Antibody Fv design against sporulation protein YabP

A phenylalanine stands out on this face of sporulation protein YabP from Carboxydocella, set among short strands and several acidic side chains. The binder is an antibody Fv. Every structure and binding outcome here comes from prediction, and none has been measured.

Target sequence, possibly a single domain: MESKKTVTGQRLEVLNREEVIITGVEHVDSFDEQVISLKTNLGNLILKGEGLNITQLNMEEGKLVVQGYLYSLTYAETKGGKSKGIFDKLLK

Starting design: VH: QVQLQESGPGLVAPSQSLSITCTVSGFSLTKYPINWVRQPPGKGLEWLGMIINEGLANYNSALKSRLSISKDNSKSQVFLKMNSLHTDDTARYYCARAYNGYLDYWGQGTTLTVSS VL: DIVLTQSPASLSASVGETVTITCRASGNIRGLLAWYQQKQGKSPQLLVYSASTLADGVPSRFSGSGSGTQYSLKINSLQPEDFGSYYCQHYWGLPPTFGGGTKLEIK

Modelled complex:
Amino acid sequence: MESKKTVTGQRLEVLNREEVIITGVEHVDSFDEQVISLKTNLGNLILKGEGLNITQLNMEEGKLVVQGYLYSLTYAETKGGKSKGIFDKLLK
Amino acid sequence: QVQLQESGPGLVAPSQSLSITCTVSGFSLTKYPINWVRQPPGKGLEWLGMIINEGLANYNSALKSRLSISKDNSKSQVFLKMNSLHTDDTARYYCARAYNGYLDYWGQGTTLTVSS
Amino acid sequence: DIVLTQSPASLSASVGETVTITCRASGNIRGLLAWYQQKQGKSPQLLVYSASTLADGVPSRFSGSGSGTQYSLKINSLQPEDFGSYYCQHYWGLPPTFGGGTKLEIK
């Protein structure tokens, strides 16, 4: 198949909203059972849910597996500028 | 061969601090979360915390104010530190490797006795 | 935090008997349950993960089952080397808590 030159990419798989498989992960910034914050090759990624746990980790491949019930998965850019109250309400 | 081995001071006076070292071999600390678990004499297992990445940790909430988990990936070592010890902290302390969330390899444990 | 309640706390059985240990979770853990065996004076060892999958090298006389909030470990044809303590642990979220343990004594 095509193995001579590959394009760097990212894959997100969400299985039954109870398992998330992510490639392209560069760093886990924080984690608990409600929020996992990641830096990825395509920007910052925030997972929100309940019962979240990081069950597999391979930083050489940039692969992360999260189990738990997923509420949302959001790419978040945190560049420049300050946020006012109205922006905070929109982001919540 | 996957191995984990804990080493610590054995006997410590109350109010002092604990430092236990987990030395691992046969796998990379950058690929597996490391968990700390303790077991008081004759009692069950208590999860203390886990560490991932370059040093991001999550702790048992009841002990969080006294616990610190850190690691040195280049030395294949994970460290458990606990402040303000008292006799209830007497236990066997284990480090264990997590895979898919469960603990597939355990160290042999090291006993801490807190006594005047 | 999810609380795991194991029962019984202790039991005695003869070689050749079948025993069952239960683990009840205070909330749905989606089958993310492990069982560990701890022989006296030794560290725990993984027996079962994902509720029903045997770890490598574990004899087939061990079996795990359950879903939701109720789980069990069954040991068929009990052998002398099976005595010790057994612990369940969940890994649905954080903290991944342990059950209180079951001490199995062989007569």

Numbering runs sequentially along each chain. Binder positions are marked heavy-chain or light-chain, and unmarked residues such as Phe31 belong to the target. Each mutant is compared with the working design, the best so far.

The first mutant changes heavy-chain leucine 56 to tyrosine and light-chain tryptophan 92 to histidine. The leucine rests on Val28, Ser30 and Phe31, the tryptophan on Gly68 and Tyr69. Incorporating both is predicted to reduce affinity sharply. No reliable binding arrangement emerges. Tyrosine may crowd its patch, or histidine may cover too little surface.

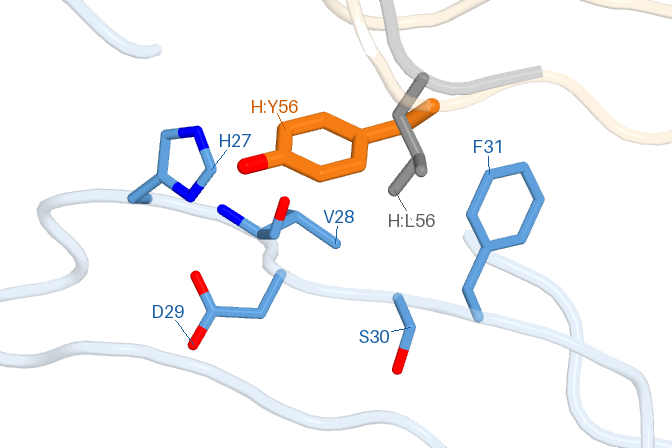
Heavy-chain leucine 56 to tyrosine beside Val28, Ser30 and Phe31, with the old side chain gray, the new one orange and target residues blue. Throughout, dashed lines are the polar contacts of just the one model drawn; the discussion ignores those that don't recur across predictions.

Consider heavy-chain threonine 30 to isoleucine with heavy-chain tyrosine 99 to arginine, where the old residues graze Leu57 and Thr55 respectively. The pair badly hurts predicted binding. The complex becomes uncertain, which such light original contacts do not explain.

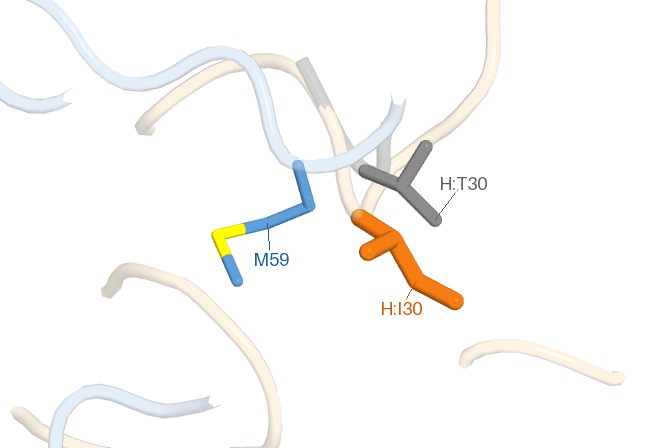
Heavy-chain threonine 30 to isoleucine, near Met59.

Another mutant takes heavy-chain asparagine 53 to alanine and heavy-chain glycine 101 to tyrosine. The asparagine brushes Leu57 and Met59, while the glycine hydrogen-bonds to Thr55, backbone to backbone. With these, the binder is expected to grip the target far worse. Its placement is unresolved, possibly because the close backbone approach leaves no room for a ring.

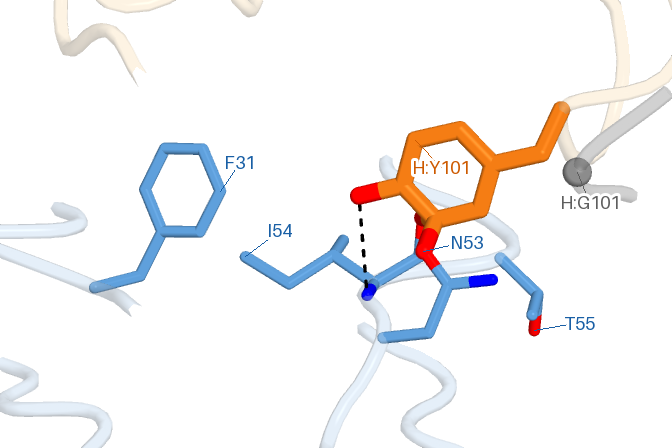
Heavy-chain glycine 101 to tyrosine, with Phe31, Asn53, Ile54 and Thr55.

Heavy-chain isoleucine 52 to tryptophan comes with light-chain tyrosine 91 to threonine. The isoleucine lies against Val28 and Phe31, and the tyrosine skims Asn53 and Gln67. Probably, these leave the binder binding much less tightly, as the prediction finds no convincing fit. Tryptophan may be too large for the isoleucine's space.

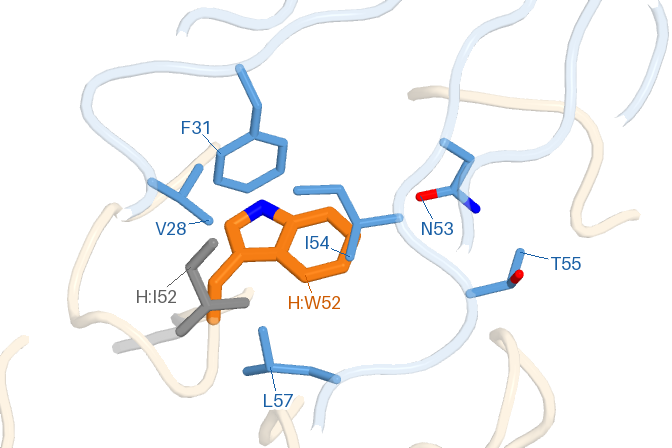
Heavy-chain isoleucine 52 to tryptophan, near Val28, Phe31 and Ile54.

Heavy-chain tyrosine 99 to arginine is next paired with light-chain leucine 32 to asparagine. The tyrosine grazes Thr55 and the leucine leans on Gln67. Following these replacements, predicted binding is far weaker, with no dependable complex. Both mutants carrying this arginine fare poorly, which casts suspicion on it without isolating it.

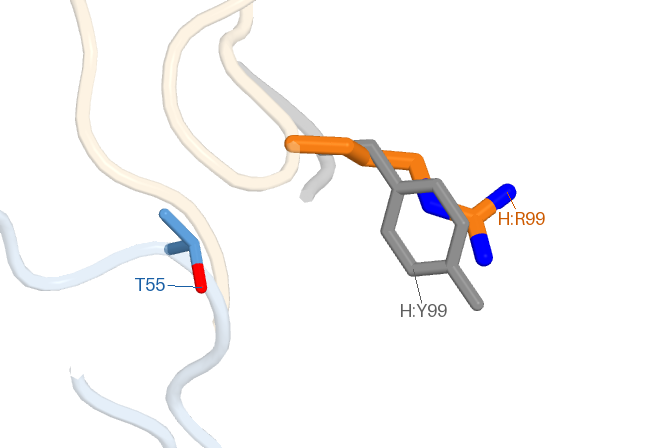
Heavy-chain tyrosine 99 to arginine, beside Thr55.

Heavy-chain lysine 31 forms a salt bridge with Glu60, and light-chain glycine 93 makes a backbone hydrogen bond with Gly51. Introduce lysine 31 to arginine and glycine 93 to serine, and the result is no real shift in predicted binding. Arginine only just reaches Glu60, and serine rests against Gly51. Light-chain Trp92 leaves Tyr69 but gains a backbone bond to Gly68, perhaps offsetting the losses.

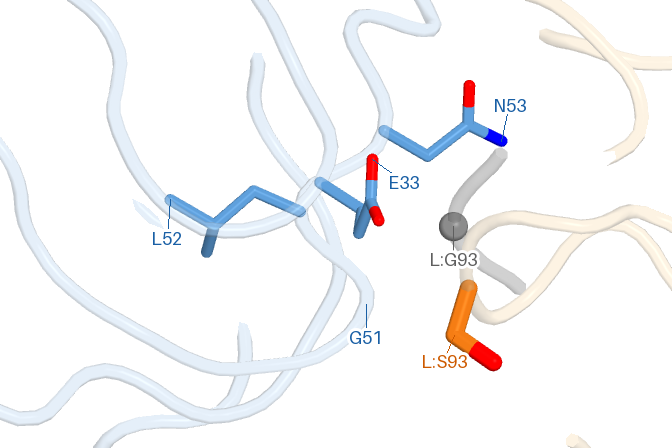
Light-chain glycine 93 to serine, with Glu33, Gly51, Leu52 and Asn53.

Light-chain arginine 30 to glycine accompanies light-chain leucine 32 to isoleucine. The arginine pairs with Glu18, and the leucine contacts Gln67. Incorporating them is expected to reduce affinity greatly. The binder has no settled position. Glycine cannot make the salt bridge and may loosen the loop, though the isoleucine could also contribute.

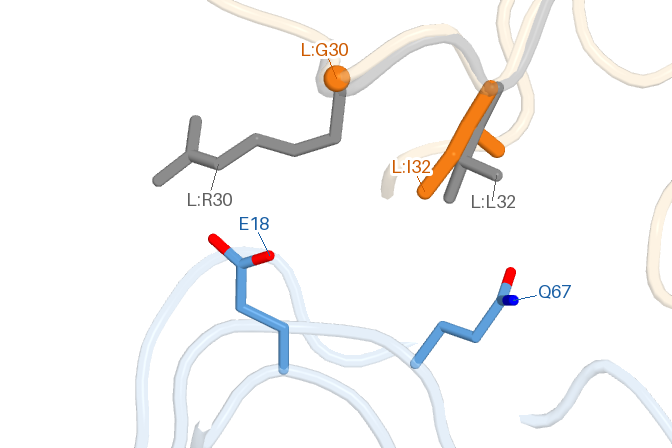
Light-chain arginine 30 to glycine and leucine 32 to isoleucine, with Glu18 and Gln67.

Take heavy-chain methionine 50 to proline with heavy-chain glycine 101 to arginine. The methionine brushes Phe31, and the glycine bonds to the Thr55 backbone. Together they hurt modelled binding severely, leaving the docking uncertain. Proline may distort the binder's strand, and arginine, like tyrosine earlier, may overfill the glycine's place.

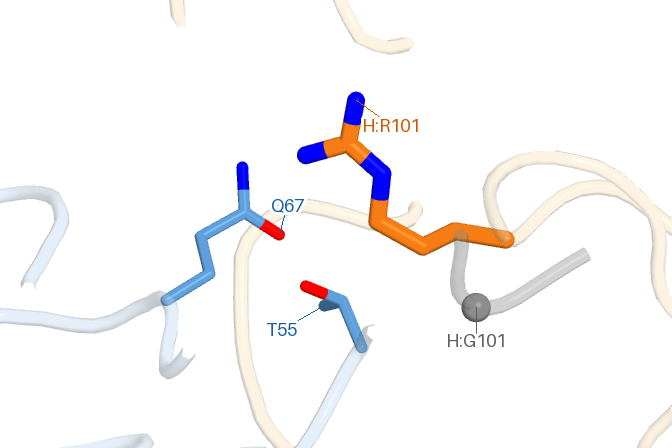
Heavy-chain glycine 101 to arginine, with Thr55 and Gln67.

Heavy-chain proline 33 to leucine and light-chain proline 95 to serine replace residues with no steady hold on the target. With them, the binder is predicted to grip the target better, and this becomes the working design. The leucine meets Leu57 and the serine grazes Glu33. Heavy-chain Thr30 gains a backbone bond with Met59, and both it and heavy-chain Ser28 hydrogen-bond to Glu60, while heavy-chain Lys31 loses its salt bridge. Added hydrophobic contact and a freer backbone may both help.

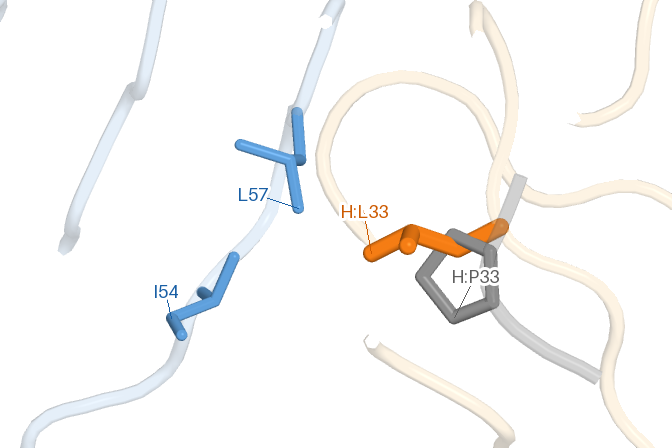
Heavy-chain proline 33 to leucine, beside Ile54 and Leu57.

The next mutant combines heavy-chain asparagine 53 to threonine with light-chain glycine 93 to serine. The asparagine now hydrogen-bonds to His27 and the Val28 backbone, and the glycine's backbone to Asn53. These probably leave the binder binding far less tightly, by the prediction. Only faint contacts replace those bonds. Heavy-chain Ser28, Leu33 and Gly101 also lose their holds on Glu60, Leu57 and Thr55. Since the serine was tolerated in an earlier setting, losing the asparagine's amide is the likelier cause.

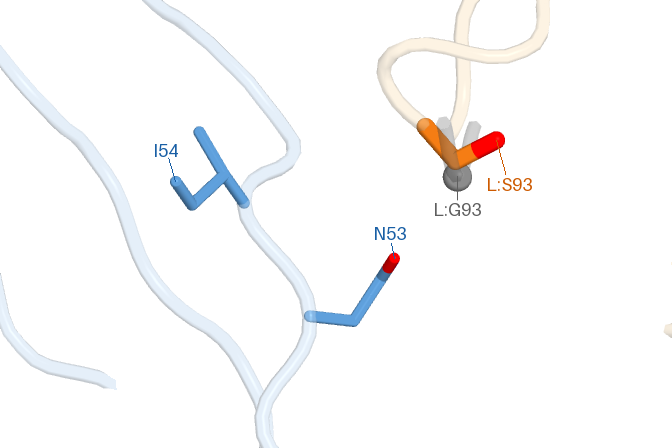
Light-chain glycine 93 to serine, near Asn53 and Ile54.

Heavy-chain alanine 57 to phenylalanine joins light-chain tryptophan 92 to threonine. The alanine makes no lasting contact, whereas the tryptophan covers Gly68. Following these replacements, the binder is expected to bind more weakly. Phenylalanine finds no partner, threonine merely skims Asn53 and Thr55, and heavy-chain Ser28 and Thr30 lose their target hydrogen bonds. A broad ring plausibly suits the exposed backbone at a target glycine.

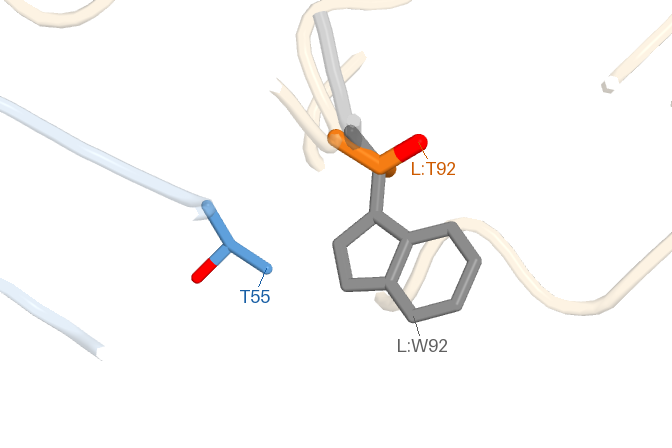
Light-chain tryptophan 92 to threonine, near Thr55.

Heavy-chain Leu33 sits on Leu57, and light-chain Arg30 now lightly touches Glu18 and Tyr69. Introduce leucine 33 to phenylalanine and arginine 30 to glycine, and predicted binding declines. The ring reaches Leu57 and Met59, the glycine loses contact, and the binder shifts. New packing forms on Gln56, Asn58 and Glu60, but heavy-chain Ser28 and Thr30 lose their bonds. The larger ring may push that loop out of place.

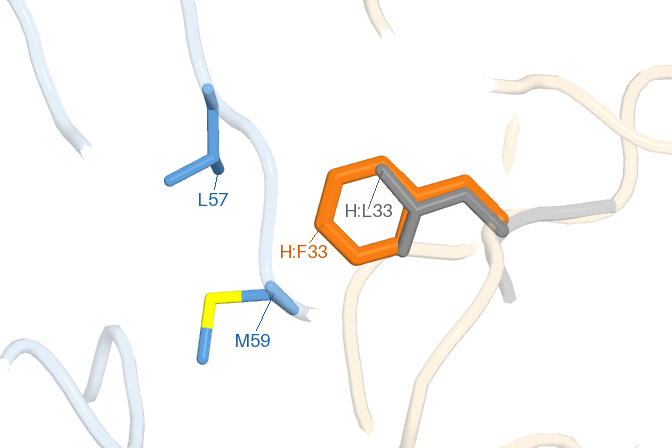
Heavy-chain leucine 33 to phenylalanine, with Leu57 and Met59.

Heavy-chain asparagine 100 to histidine is tried with light-chain leucine 32 to threonine. The asparagine pairs with the Thr55 backbone, and the leucine presses on Gln67. Incorporating both is predicted to leave affinity about unchanged. Histidine bonds to Gln56 instead, and threonine keeps a faint touch on Gln67. Light-chain Trp92 gains Glu18 as light-chain Leu94 leaves Phe31, so the exchanges may cancel.

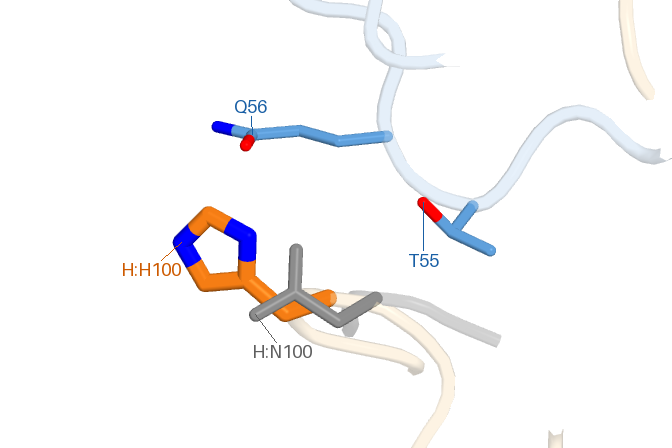
Heavy-chain asparagine 100 to histidine, with Thr55 and Gln56.

Now consider light-chain leucine 32 to valine and light-chain leucine 94 to serine. The former leucine contacts Gln67, the latter Phe31, Asp32, Glu33 and Asn53. The pair helps predicted binding and enters the working design. Valine grazes Gln67, serine brushes Glu33, Gly51 and Asn53, and heavy-chain Ser28 loses its Glu60 bond. These thinner contacts do not explain the gain, though serine may suit the acidic surroundings better.

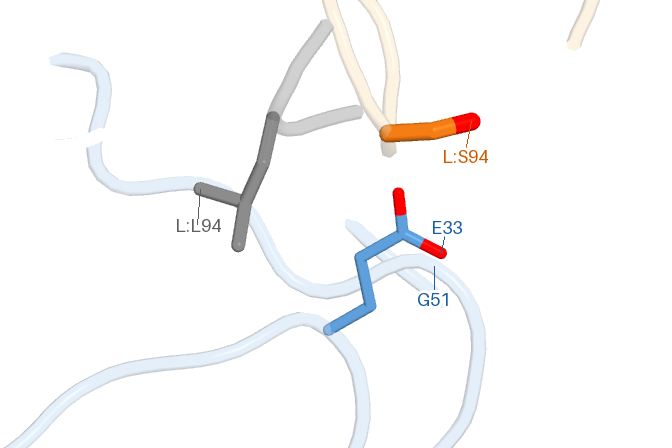
Light-chain leucine 94 to serine, with Glu33 and Gly51.

Heavy-chain alanine 98 to valine comes with light-chain tyrosine 91 to valine. The alanine has no consistent contact, and the tyrosine skims Asn53, Thr55 and Gln67. With these, the modelled binder grips the target better, and both are carried forward. Heavy-chain Val98 just reaches Thr55, and the light-chain Val91 backbone bonds to Asn53. Light-chain Ser94 gains a bond to the Glu33 backbone, and heavy-chain Asn53 settles against His27. Removing the ring may allow a closer approach, although threonine there belonged to a poor mutant.

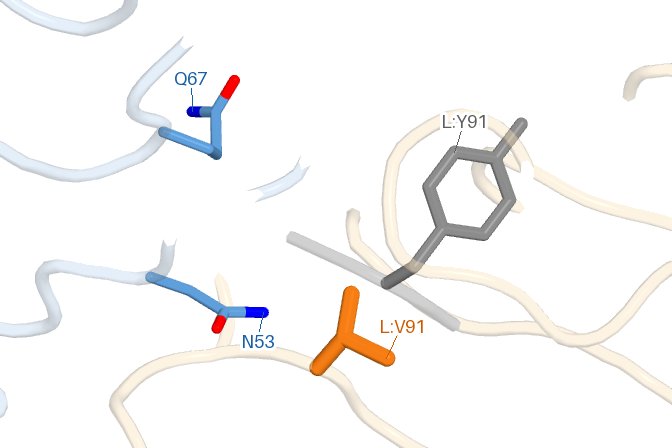
Light-chain tyrosine 91 to valine, with Asn53 and Gln67.

Heavy-chain tyrosine 32 to methionine is paired with heavy-chain methionine 50 to valine. The tyrosine grazes Leu57, and the methionine Phe31, Asn53 and Ile54. The prediction is that these probably leave the binder binding less tightly. The new methionine still brushes Leu57, but valine loses touch with the target. Heavy-chain Ile52 gains Ile54, while heavy-chain Leu33 leaves Gln56 and light-chain Ser94 loses its bond. Valine may be too short to fill the space.

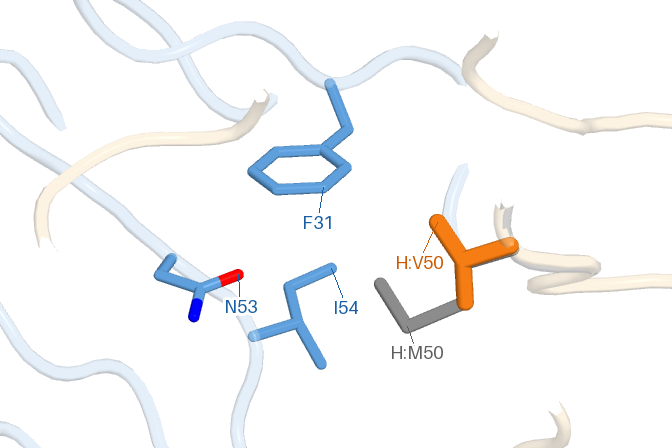
Heavy-chain methionine 50 to valine, with Phe31, Asn53 and Ile54.

Another mutant has heavy-chain lysine 31 to asparagine and heavy-chain leucine 56 to glycine. The lysine lies along Asn58 and again forms a salt bridge with Glu60, and the leucine covers Val28 and Ser30. Following these replacements, computed binding is much weaker. Both new residues make only glancing contacts, and heavy-chain Thr30 and light-chain Ser94 lose side-chain hydrogen bonds. Removing a charge pair and hydrophobic cover together likely accounts for it.

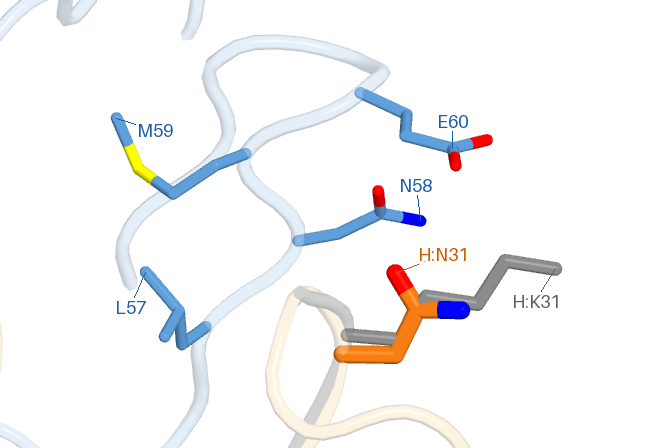
Heavy-chain lysine 31 to asparagine, with Leu57, Asn58, Met59 and Glu60.

Heavy-chain Ser28 and Tyr32 lightly touch Glu60 and Leu57 respectively. Introduce serine 28 to asparagine and tyrosine 32 to histidine, and predicted binding stays about level, so the working design stands. Asparagine makes no steady contact and histidine still grazes Leu57, suggesting that these marginal contacts carry little.

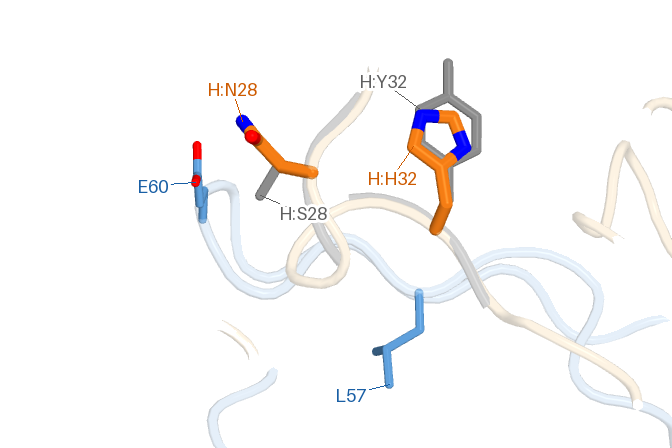
Heavy-chain serine 28 to asparagine and tyrosine 32 to histidine, with Leu57 and Glu60.

The best design overall carries heavy-chain Leu33 and Val98 with light-chain Val32, Val91, Ser94 and Ser95. It is predicted to bind far better than the start, with a confidently modelled interface.

Final design: VH: QVQLQESGPGLVAPSQSLSITCTVSGFSLTKYLINWVRQPPGKGLEWLGMIINEGLANYNSALKSRLSISKDNSKSQVFLKMNSLHTDDTARYYCARVYNGYLDYWGQGTTLTVSS VL: DIVLTQSPASLSASVGETVTITCRASGNIRGVLAWYQQKQGKSPQLLVYSASTLADGVPSRFSGSGSGTQYSLKINSLQPEDFGSYYCQHVWGSSPTFGGGTKLEIK

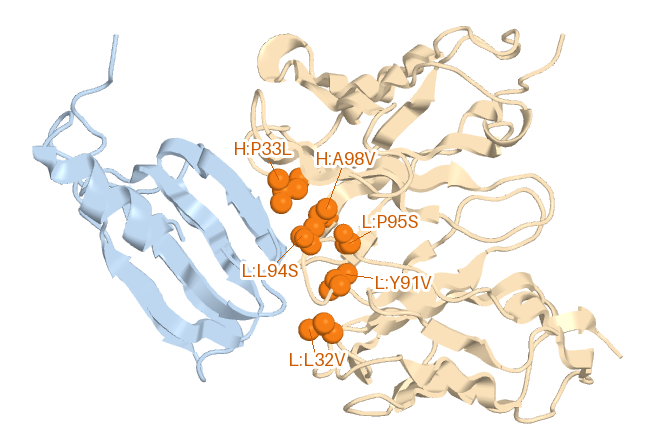
The whole final complex, with the target pale blue, the binder pale orange and side chains that differ from the start as orange spheres.

Replacements always come in pairs here, so preferences at single positions remain inferences. The predictions favor medium-sized aliphatic side chains on the target's hydrophobic strands: heavy-chain Leu33 against Ile54, Gln56 and Leu57, and heavy-chain Ile52 and Leu56 around Val28, Ser30 and Phe31. Polar partners flank them. Heavy-chain Asn53 bonds to the Val28 backbone, while heavy-chain Thr30 and a positive residue at heavy-chain 31 engage Met59 and Glu60.

On the light chain, the predictions favor Arg30 opposite an acid, finally Glu50, and the broad ring of Trp92 over Glu50, Gly51 and Gly68. Compact light-chain residues complete the fit, with Val32 at Gln67, Val91 and Gly93 offering backbone bonds to Asn53 and Gly51, and Ser94 bonding to the Glu33 backbone. They disfavor aromatics at heavy-chain 33, 52 and 56, bulk at heavy-chain 101, arginine at heavy-chain 99, and giving up heavy-chain Met50, Asn53 or Leu56, or light-chain Arg30 or Trp92.